Client: What chemical problem does this site pose for a binder?

Consultant: It is a greasy surface with a polar, charged rim. The target is a thioredoxin-like fold domain-containing protein. Its Met39, Met40, Met42, Met43, Ile47 and Ile48 offer oily side chains, while Arg12 and Glu44 carry opposite charges, and Ser8, Ser49 and Thr50 offer hydrogen bonds. A binder has to cover the oil without leaving the polar groups unanswered.

Client: Here are the two chains.
Target: MKVEIFGSGCPRCKQTEKVMKMAVEELGTNATVEKVTDMMVMMEKGIISTPAVAIDGEIVLSGKIPSLEEAKKLLKNRL
Starting binder: SRKALNAIAASISMAIDAEGDKRKMRSYVETFRQFIEKHVKSRRARIRVYRRALRDFRRAIREHPEARRNLEFVLRLLKEEYRKL

Predicted starting complex, target first:
């Protein structure tokens, strides 16, 4: 399972990465979390608002920072 | 096109979050130009995209006064690109 955080590296994007990493750790899953900051990649994928989160290539959240419980739910839907 | 409208929206979102970084904002406009050149082939269609981008940025400035300086900087750069069409 691959988690991608799309954004410019702004504070909102960093907080989103932190929350997703916490959720991965608390669930004890083998998911990887990585940042994507390339704007061309974001535009080609149709991302219109950041931060955005993809799980296995599917955008599951955009334009907001998830709560820890929301992040866990998004990950659990893929286990 | 939907791709062009999405690129405009992405540019606004990233400009709002740019924290006054003019180097980043210049790169956003450069990437937007490259994306439009890749996906929008006719000059007439590019003119429409840039006119829409200018309009959307002016609206974003009204809606996001906290990001006014960022959005105005990007708007100025977009006007420069539009003039070259």
């Amino acid at each position: 399972m691959k988690v991608e955080i799309f954004g410019s590296g702004c504070p909102r994007c960093k907080q989103t990465e932190k929350v997703m990493k916490m959720a991965v750790e608390e669930l004890g899953t083998n998911a990887t979390v990585e940042k994507v900051t390339d704007m061309m990649v974001m535009m080609e994928k149709g991302i219109i608002s950041t931060p955005a989160v993809a799980i296995d290539g599917e955008i599951v959240l955009s334009g907001k920072i998830p709560s820890l419980e929301e992040a866990k739910k998004l990950l659990k839907n893929r286990l | 096109s939907r791709k062009a409208l999405n690129a405009i929206a992405a540019s606004i979102s990233m400009a709002i979050d740019a924290e006054g970084d003019k180097r980043k904002m210049r790169s956003y406009v450069e990437t937007f130009r490259q994306f439009i050149e890749k996906h929008v082939k006719s000059r007439r269609a590019r003119i429409r995209v840039y006119r829409r981008a200018l309009r959307d940025f002016r609206r974003a400035i009204r809606e996001h006064p906290e990001a006014r300086r960022n959005l105005e900087f990007v708007l100025r750069l977009l006007k420069e690109e539009y003039r070259k069409l």

Consultant: The binder is an 85-residue helical minibinder; helices 1 and 2 face the target. Every structure and binding effect discussed here is computed, not measured.

Client: Would binding shift with p.Ser11Leu + p.Tyr28Trp?

Consultant: It is predicted to shift upward, by a plain margin, so this becomes the best design so far. On helix 1, Ser11 only grazes the target's Met39 and Met43; Leu11 makes firm contact with Met39. On helix 2, Tyr28 touches Met39, and Trp28 reaches Ser8 too. Binder Lys24 also gains a hydrogen bond to Ser8's backbone. More nonpolar surface against methionine probably helps, though the two mutations aren't separated.

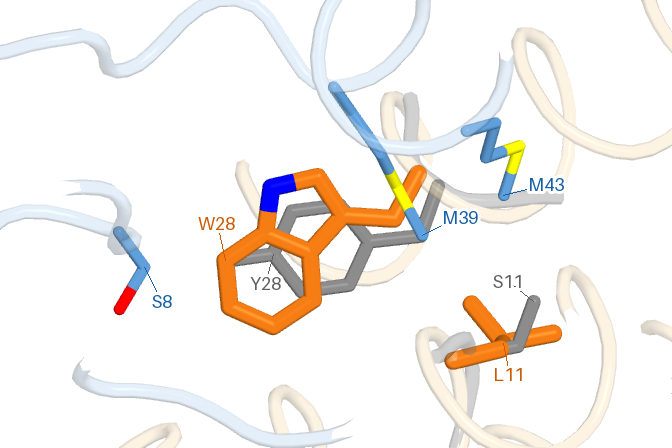
Binder mutations p.Ser11Leu and p.Tyr28Trp near target Ser8, Met39 and Met43; old side chains are gray, new ones orange and target residues blue. Here and below, any dashes link polar atoms that lie close in one sampled model; the description keeps to bonds found in a majority of the models.

Client: Rate p.Glu19Arg + p.Gln34Phe + p.Phe35Val: helps, hurts, or neutral?

Consultant: Hurts, by a large predicted margin; the best design so far stands. Glu19, in the loop after helix 1, touches the target's Pro11. On helix 2, Gln34 brushes Met40, while Phe35 covers Met40, Met43 and Glu44. The model doesn't settle how this variant sits, so there are no new contacts to compare. Valine's smaller side chain may cover the methionines less well, but the trio can't be untangled.

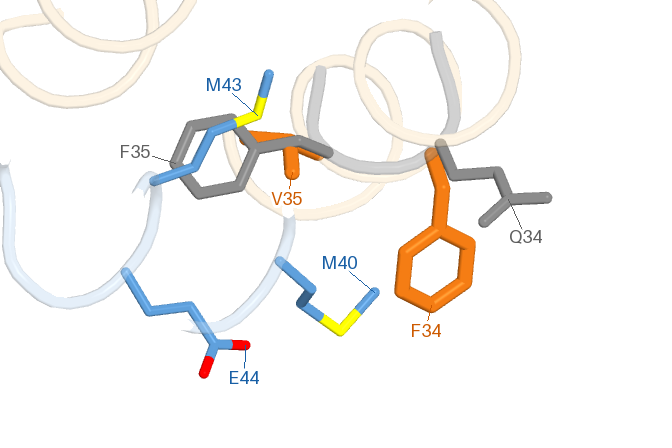
Binder mutations p.Gln34Phe and p.Phe35Val near target Met40, Met43 and Glu44.

Client: Can p.Asn6Lys + p.Ala7Arg out-bind the best design so far?

Consultant: No, it is predicted to fall far short and isn't kept. Both positions are near the start of helix 1, where Asn6 rests on the target's Ile48 and Ala7 on Met43. No reliable placement emerges for the replacements. Two long, positively charged side chains probably suit these oily neighbors poorly.

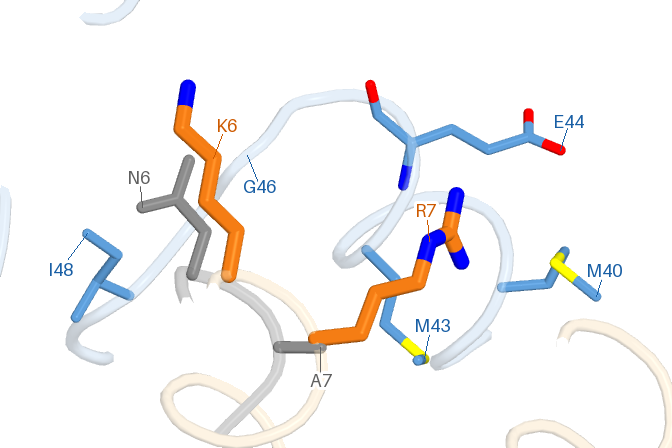
Binder mutations p.Asn6Lys and p.Ala7Arg near target Met40, Met43, Glu44, Gly46 and Ile48.

Client: Does p.Ala10Tyr + p.Ser13Tyr + p.Phe35Lys compromise binding?

Consultant: Yes, severely, by prediction, and the best design so far is unchanged. On helix 1, Ala10 lies lightly against the target's Met39, Ile47 and Ile48, and Ser13 hydrogen-bonds to Thr50, including its backbone. Phe35 covers Met40, Met43 and Glu44. The variant's own pose is uncertain. Lysine at 35 could meet Glu44's charge, but it likely gives up oily cover over the methionines.

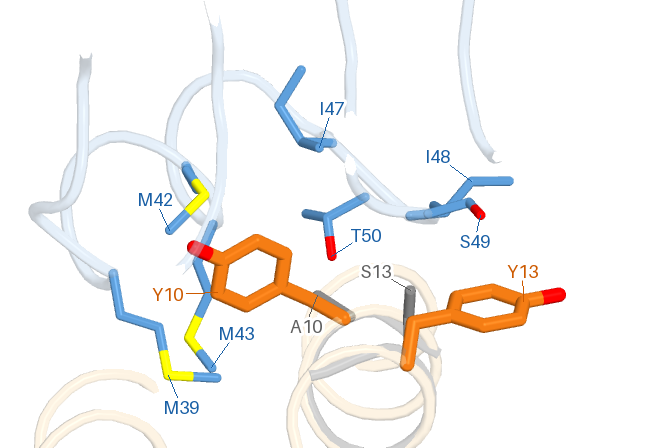
Binder mutations p.Ala10Tyr and p.Ser13Tyr, laid onto the earlier design's pose, near target Met39, Met42, Met43, Ile47, Ile48, Ser49 and Thr50.

Client: Is p.Ala7Phe + p.Ala10Arg + p.His39Arg an improvement in binding?

Consultant: No, a large predicted regression, so it is set aside. Ala7 touches the target's Met43, Ala10 grazes Met39, Ile47 and Ile48, and His39 on helix 2 hydrogen-bonds to Glu44. Again the variant has no dependable pose. Arginine at 39 at least has a charge opposite to Glu44's; the likelier trouble is bulk at 7 or charge among the oily residues near 10.

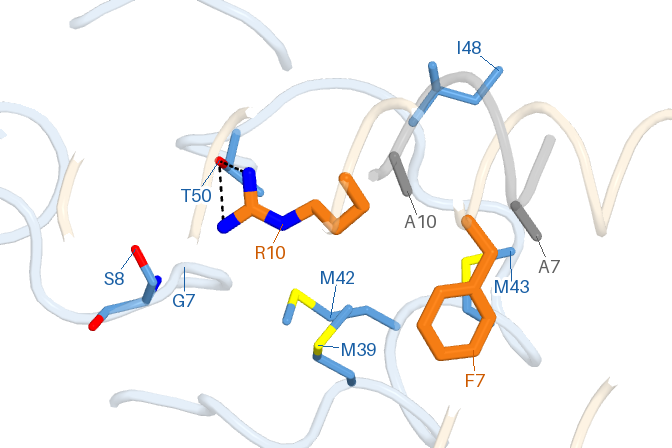
Binder mutations p.Ala7Phe and p.Ala10Arg near target Gly7, Ser8, Met39, Met42, Met43, Ile48 and Thr50.

Client: How might binding shift with p.Asp17Arg + p.Thr31Asn?

Consultant: Sharply downward, the prediction says; the best design so far holds. Asp17, late in helix 1, touches the target's Cys10 and forms a salt bridge with Arg12. Arg17 still touches Cys10 but puts positive charge beside positive charge, a probable source of the loss. On helix 2, Thr31 touches Met39 and Met40, while Asn31 keeps only Met39.

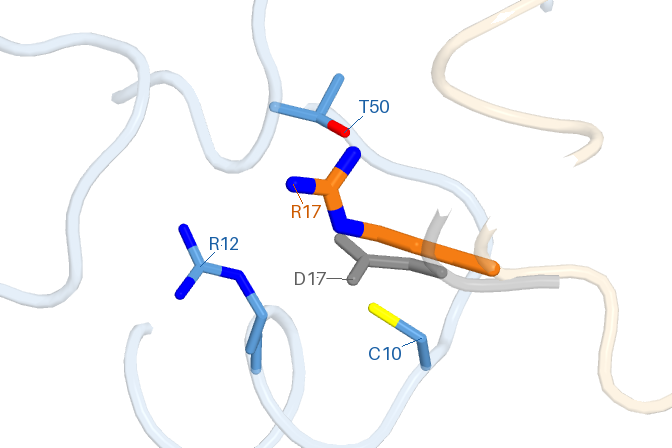
Binder mutation p.Asp17Arg near target Cys10, Arg12 and Thr50.

Client: Rate p.Ala7Ile + p.Lys24His: helps, hurts, or neutral?

Consultant: Hurts, and the predicted loss is large, so neither mutation is carried forward. Ala7 sits against the target's Met43, and Lys24, near the start of helix 2, hydrogen-bonds to Ser8's backbone. The variant's contacts can't be read with confidence. Isoleucine is oily, so polarity isn't the objection at 7; its extra size may be.

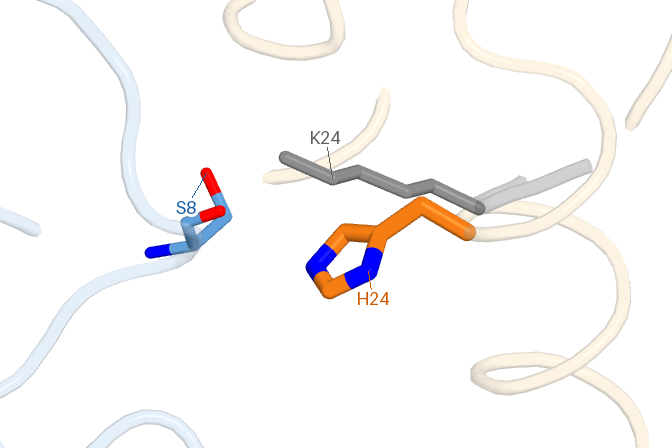
Binder mutation p.Lys24His near target Ser8.

Client: Can p.Ala7Trp + p.Leu11Ile out-bind the best design so far?

Consultant: No, it falls well short in the predictions and is dropped. Ala7 meets the target's Met43, and Leu11 meets Met39. The modelled pose is too uncertain to show what replaces those contacts. Tryptophan is far larger than alanine, so crowding at 7 is a reasonable suspicion, not a demonstrated cause.

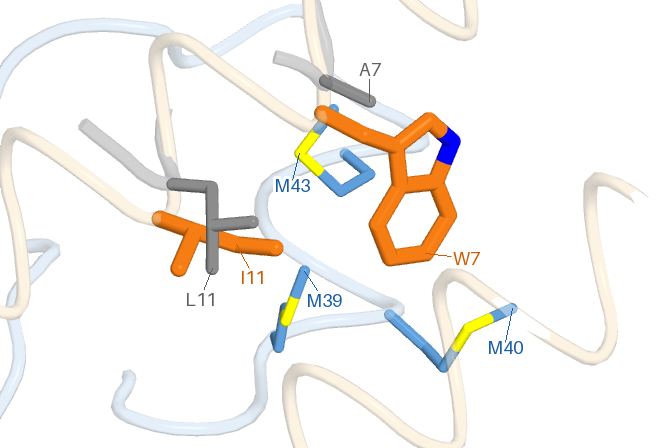
Binder mutations p.Ala7Trp and p.Leu11Ile near target Met39, Met40 and Met43.

Client: Does p.Ala9Leu + p.Glu19Gln compromise binding?

Consultant: No, predicted binding is essentially intact, but with no gain the best design so far stays. Leu9 on helix 1 keeps Ala9's contact with the target's Ile48, and Gln19 in the loop keeps Glu19's contact with Pro11. Pro11 has no charge to pair with, which may be why losing glutamate's charge costs little.

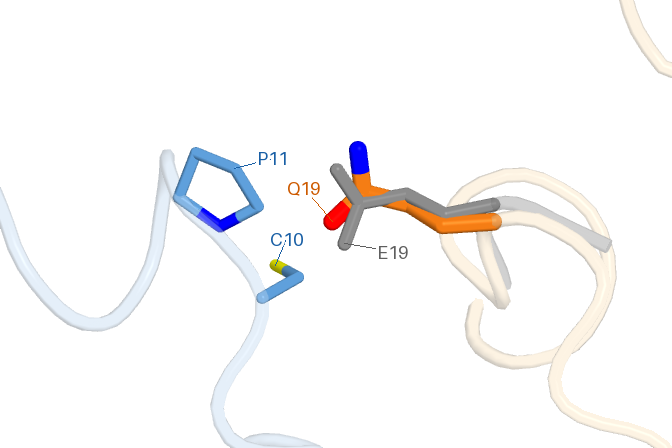
Binder mutation p.Glu19Gln near target Cys10 and Pro11.

Client: Is p.Leu11Ile + p.Ser13Ala + p.Phe32Trp an improvement?

Consultant: No, a steep predicted regression, and it is rejected. Ile11 still touches the target's Met39. Ala13, however, cannot make Ser13's side-chain hydrogen bonds to Thr50, and Trp32 on helix 2 only skims Met43, where Phe32 sits firmly. Lys24's hydrogen bond to Ser8 and His39's packing against Glu44 disappear too. Lost polar contacts probably contribute, but no single mutation can be blamed.

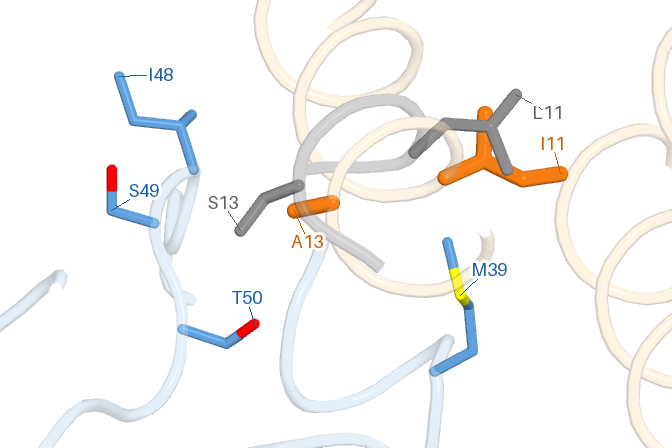
Binder mutations p.Leu11Ile and p.Ser13Ala near target Met39, Ile48, Ser49 and Thr50.

Client: Which way does binding shift with p.Leu11Ile + p.Lys24Met + p.Lys38Met?

Consultant: Downward, and far, by prediction; the best design so far remains. Ile11 keeps the target's Met39. Met24 loses Lys24's hydrogen bond to Ser8's backbone, and Met38 loses Lys38's salt bridge with Glu44, on helix 2. Binder Met14 and Asp17 gain contacts with Thr50, evidently not enough to compensate. Methionine can't replace lysine's charge, a likely part of the loss.

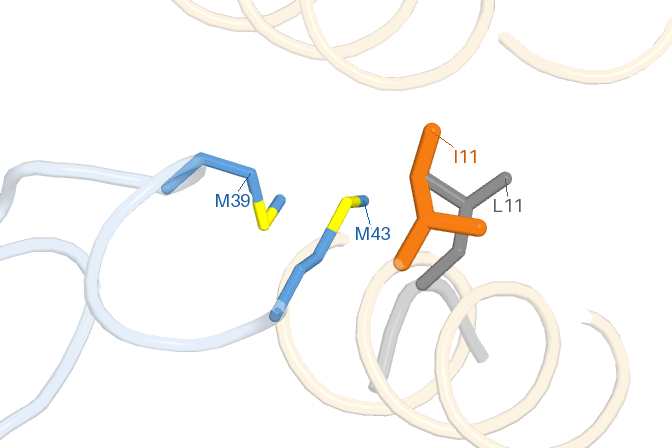
Binder mutation p.Leu11Ile near target Met39 and Met43.

Client: Rate p.Leu11Glu + p.Asp17Asn + p.Lys24Gln: helps, hurts, or neutral?

Consultant: Hurts, again by a large predicted margin, so nothing is adopted. Glu11 still lies against the target's Met39, and Gln24 keeps the hydrogen bond to Ser8's backbone. Asn17 keeps Cys10 and gains a hydrogen bond to Thr50, but loses the salt bridge with Arg12. Removing that charge pair may matter, as may placing glutamate's charge against oily Met39.

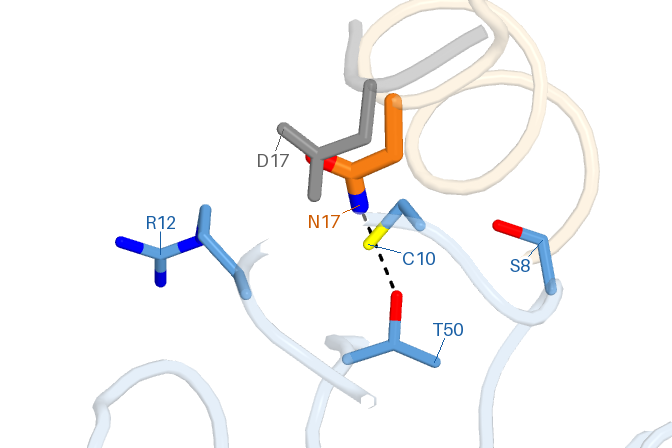
Binder mutation p.Asp17Asn near target Ser8, Cys10, Arg12 and Thr50.

Client: Can p.Ala10Leu + p.Lys22Glu + p.Leu54Ile out-bind the best design so far?

Consultant: Yes, by a large predicted margin, and it becomes the best design so far. Ala10 only grazes the target; Leu10 packs against Met39, Met42, Met43, Ile47 and Ile48, and its backbone hydrogen-bonds with Ile48's. Positions 22 on helix 2 and 54 on helix 3 have no steady target contact before or after. Leucine's added oily surface is the likeliest reason, though the three aren't tested apart.

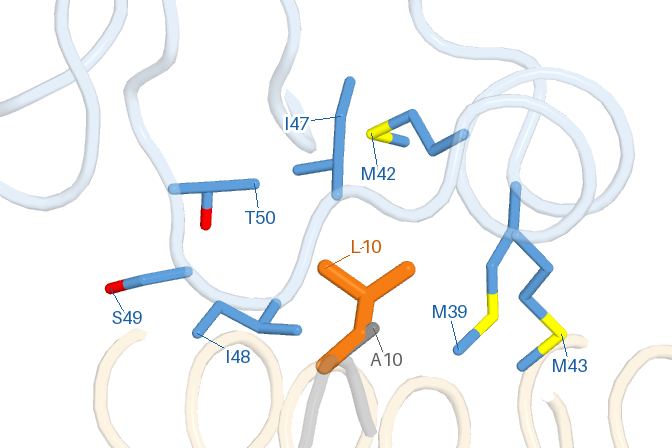
Binder mutation p.Ala10Leu near target Met39, Met42, Met43, Ile47, Ile48, Ser49 and Thr50.

Client: Does p.Leu11Ile + p.Lys24His + p.Thr31Ala compromise binding?

Consultant: Yes, heavily, according to the predictions, and the Leu10 design stays in place. Ile11 moves its contact from the target's Met39 to Met43. His24 loses the hydrogen bond to Ser8, Ala31 only brushes the methionines that Thr31 covers, and Trp28 lets go of Ser8. The shared theme is thinner contact, probably partly because alanine is smaller than threonine.

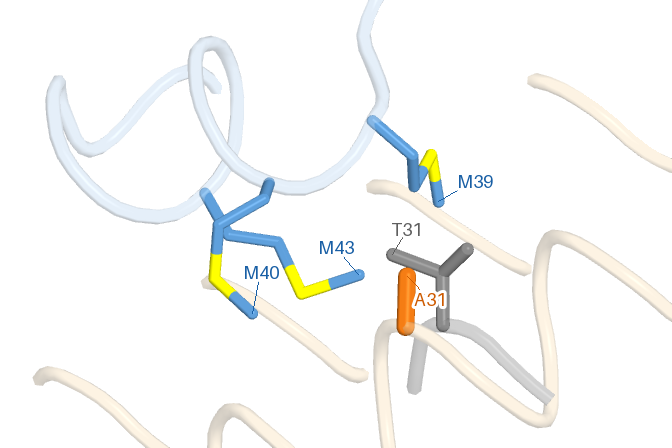
Binder mutation p.Thr31Ala near target Met39, Met40 and Met43.

Client: Is p.Phe32Leu + p.Lys38Ser an improvement?

Consultant: No; predicted binding is neither clearly better nor worse, so the best design so far is kept. Leu32 only skims the target's Met43, and Ser38 gives up the salt bridge with Glu44. Leu10's backbone hydrogen bond and His39's packing against Glu44 vanish as well, while Thr31 picks up Met43. The contacts alone don't explain why so many losses cost so little.

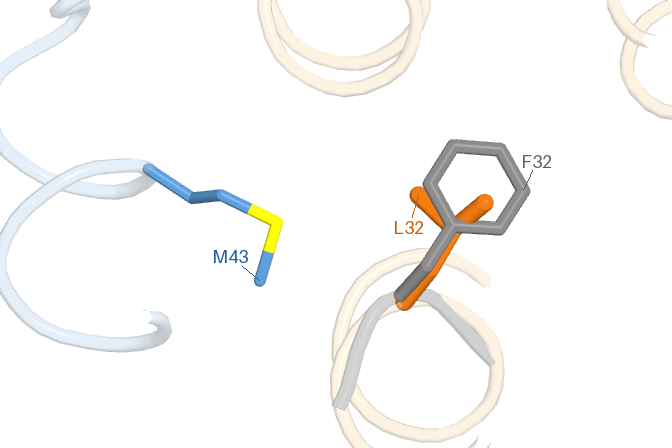
Binder mutation p.Phe32Leu near target Met43.

Client: And how does binding shift with p.Ser13Glu + p.Asp17Thr + p.Phe35Trp?

Consultant: Strongly downward, by prediction, and it isn't carried forward. Glu13 keeps a hydrogen bond to Thr50's backbone but loses Ser13's bond to the target's Ser49. Thr17 merely grazes Ser8 and Cys10, without the Arg12 salt bridge. Trp35 keeps Met40 and Met43 but not Glu44. The backbone bond at Leu10 and Lys24's bond to Ser8 also go. Losing Asp17's negative charge is a plausible contributor.

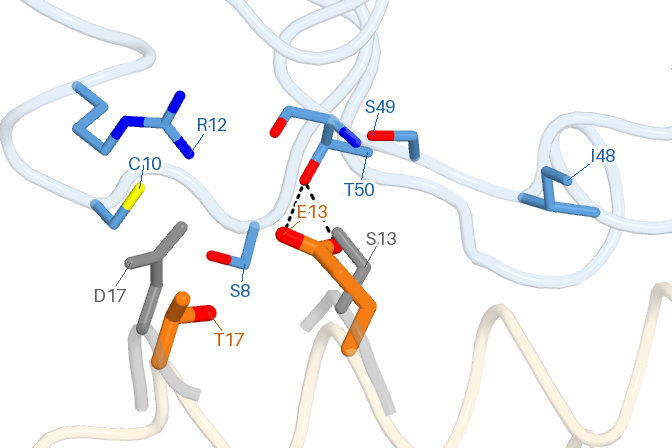
Binder mutations p.Ser13Glu and p.Asp17Thr near target Ser8, Cys10, Arg12, Ile48, Ser49 and Thr50.

Client: So which design finishes as the overall best?

Consultant: The one with p.Ala10Leu + p.Lys22Glu + p.Leu54Ile, built on p.Ser11Leu + p.Tyr28Trp. It is predicted to bind far better than the start.
Final binder: SRKALNAIALLISMAIDAEGDERKMRSWVETFRQFIEKHVKSRRARIRVYRRAIRDFRRAIREHPEARRNLEFVLRLLKEEYRKL

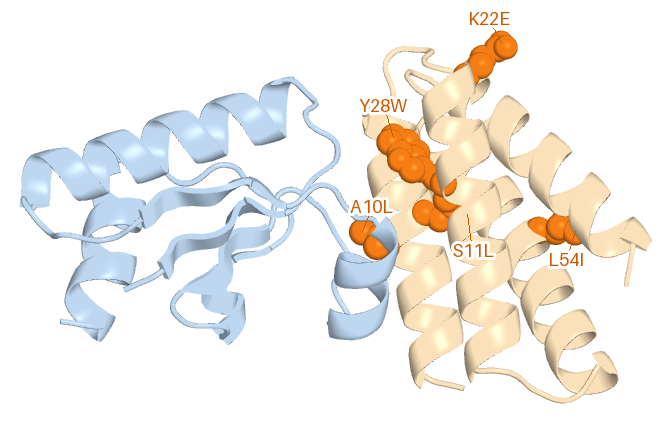
The whole final complex, target in pale blue and binder in pale orange, with the side chains that differ from the start shown as orange spheres.

Client: What does this target want from a binder?

Consultant: The predictions favor an oily core on helices 1 and 2: Leu10 and Leu11, Trp28, and Phe35 over the target's methionines, with Leu10 also covering Ile47 and Ile48. Ala7 should probably stay small: arginine, phenylalanine, isoleucine and tryptophan there all appear in much weaker designs, though always with companions. Isoleucine at 11 shares that record and that doubt.

Around the core, keep Ser13 for hydrogen bonds near Thr50, Asp17 for Arg12's charge, and Lys24 for Ser8's backbone. Every replacement tried at these three sits in a much weaker design, never alone; glutamine at 24 even keeps its bond. Positions 9, 19, 32 and 38 look more tolerant, since Leu9 with Gln19, and Leu32 with Ser38, leave predicted binding about level. Avoid positive charge facing Arg12, and be wary of charged side chains against the methionines and isoleucines.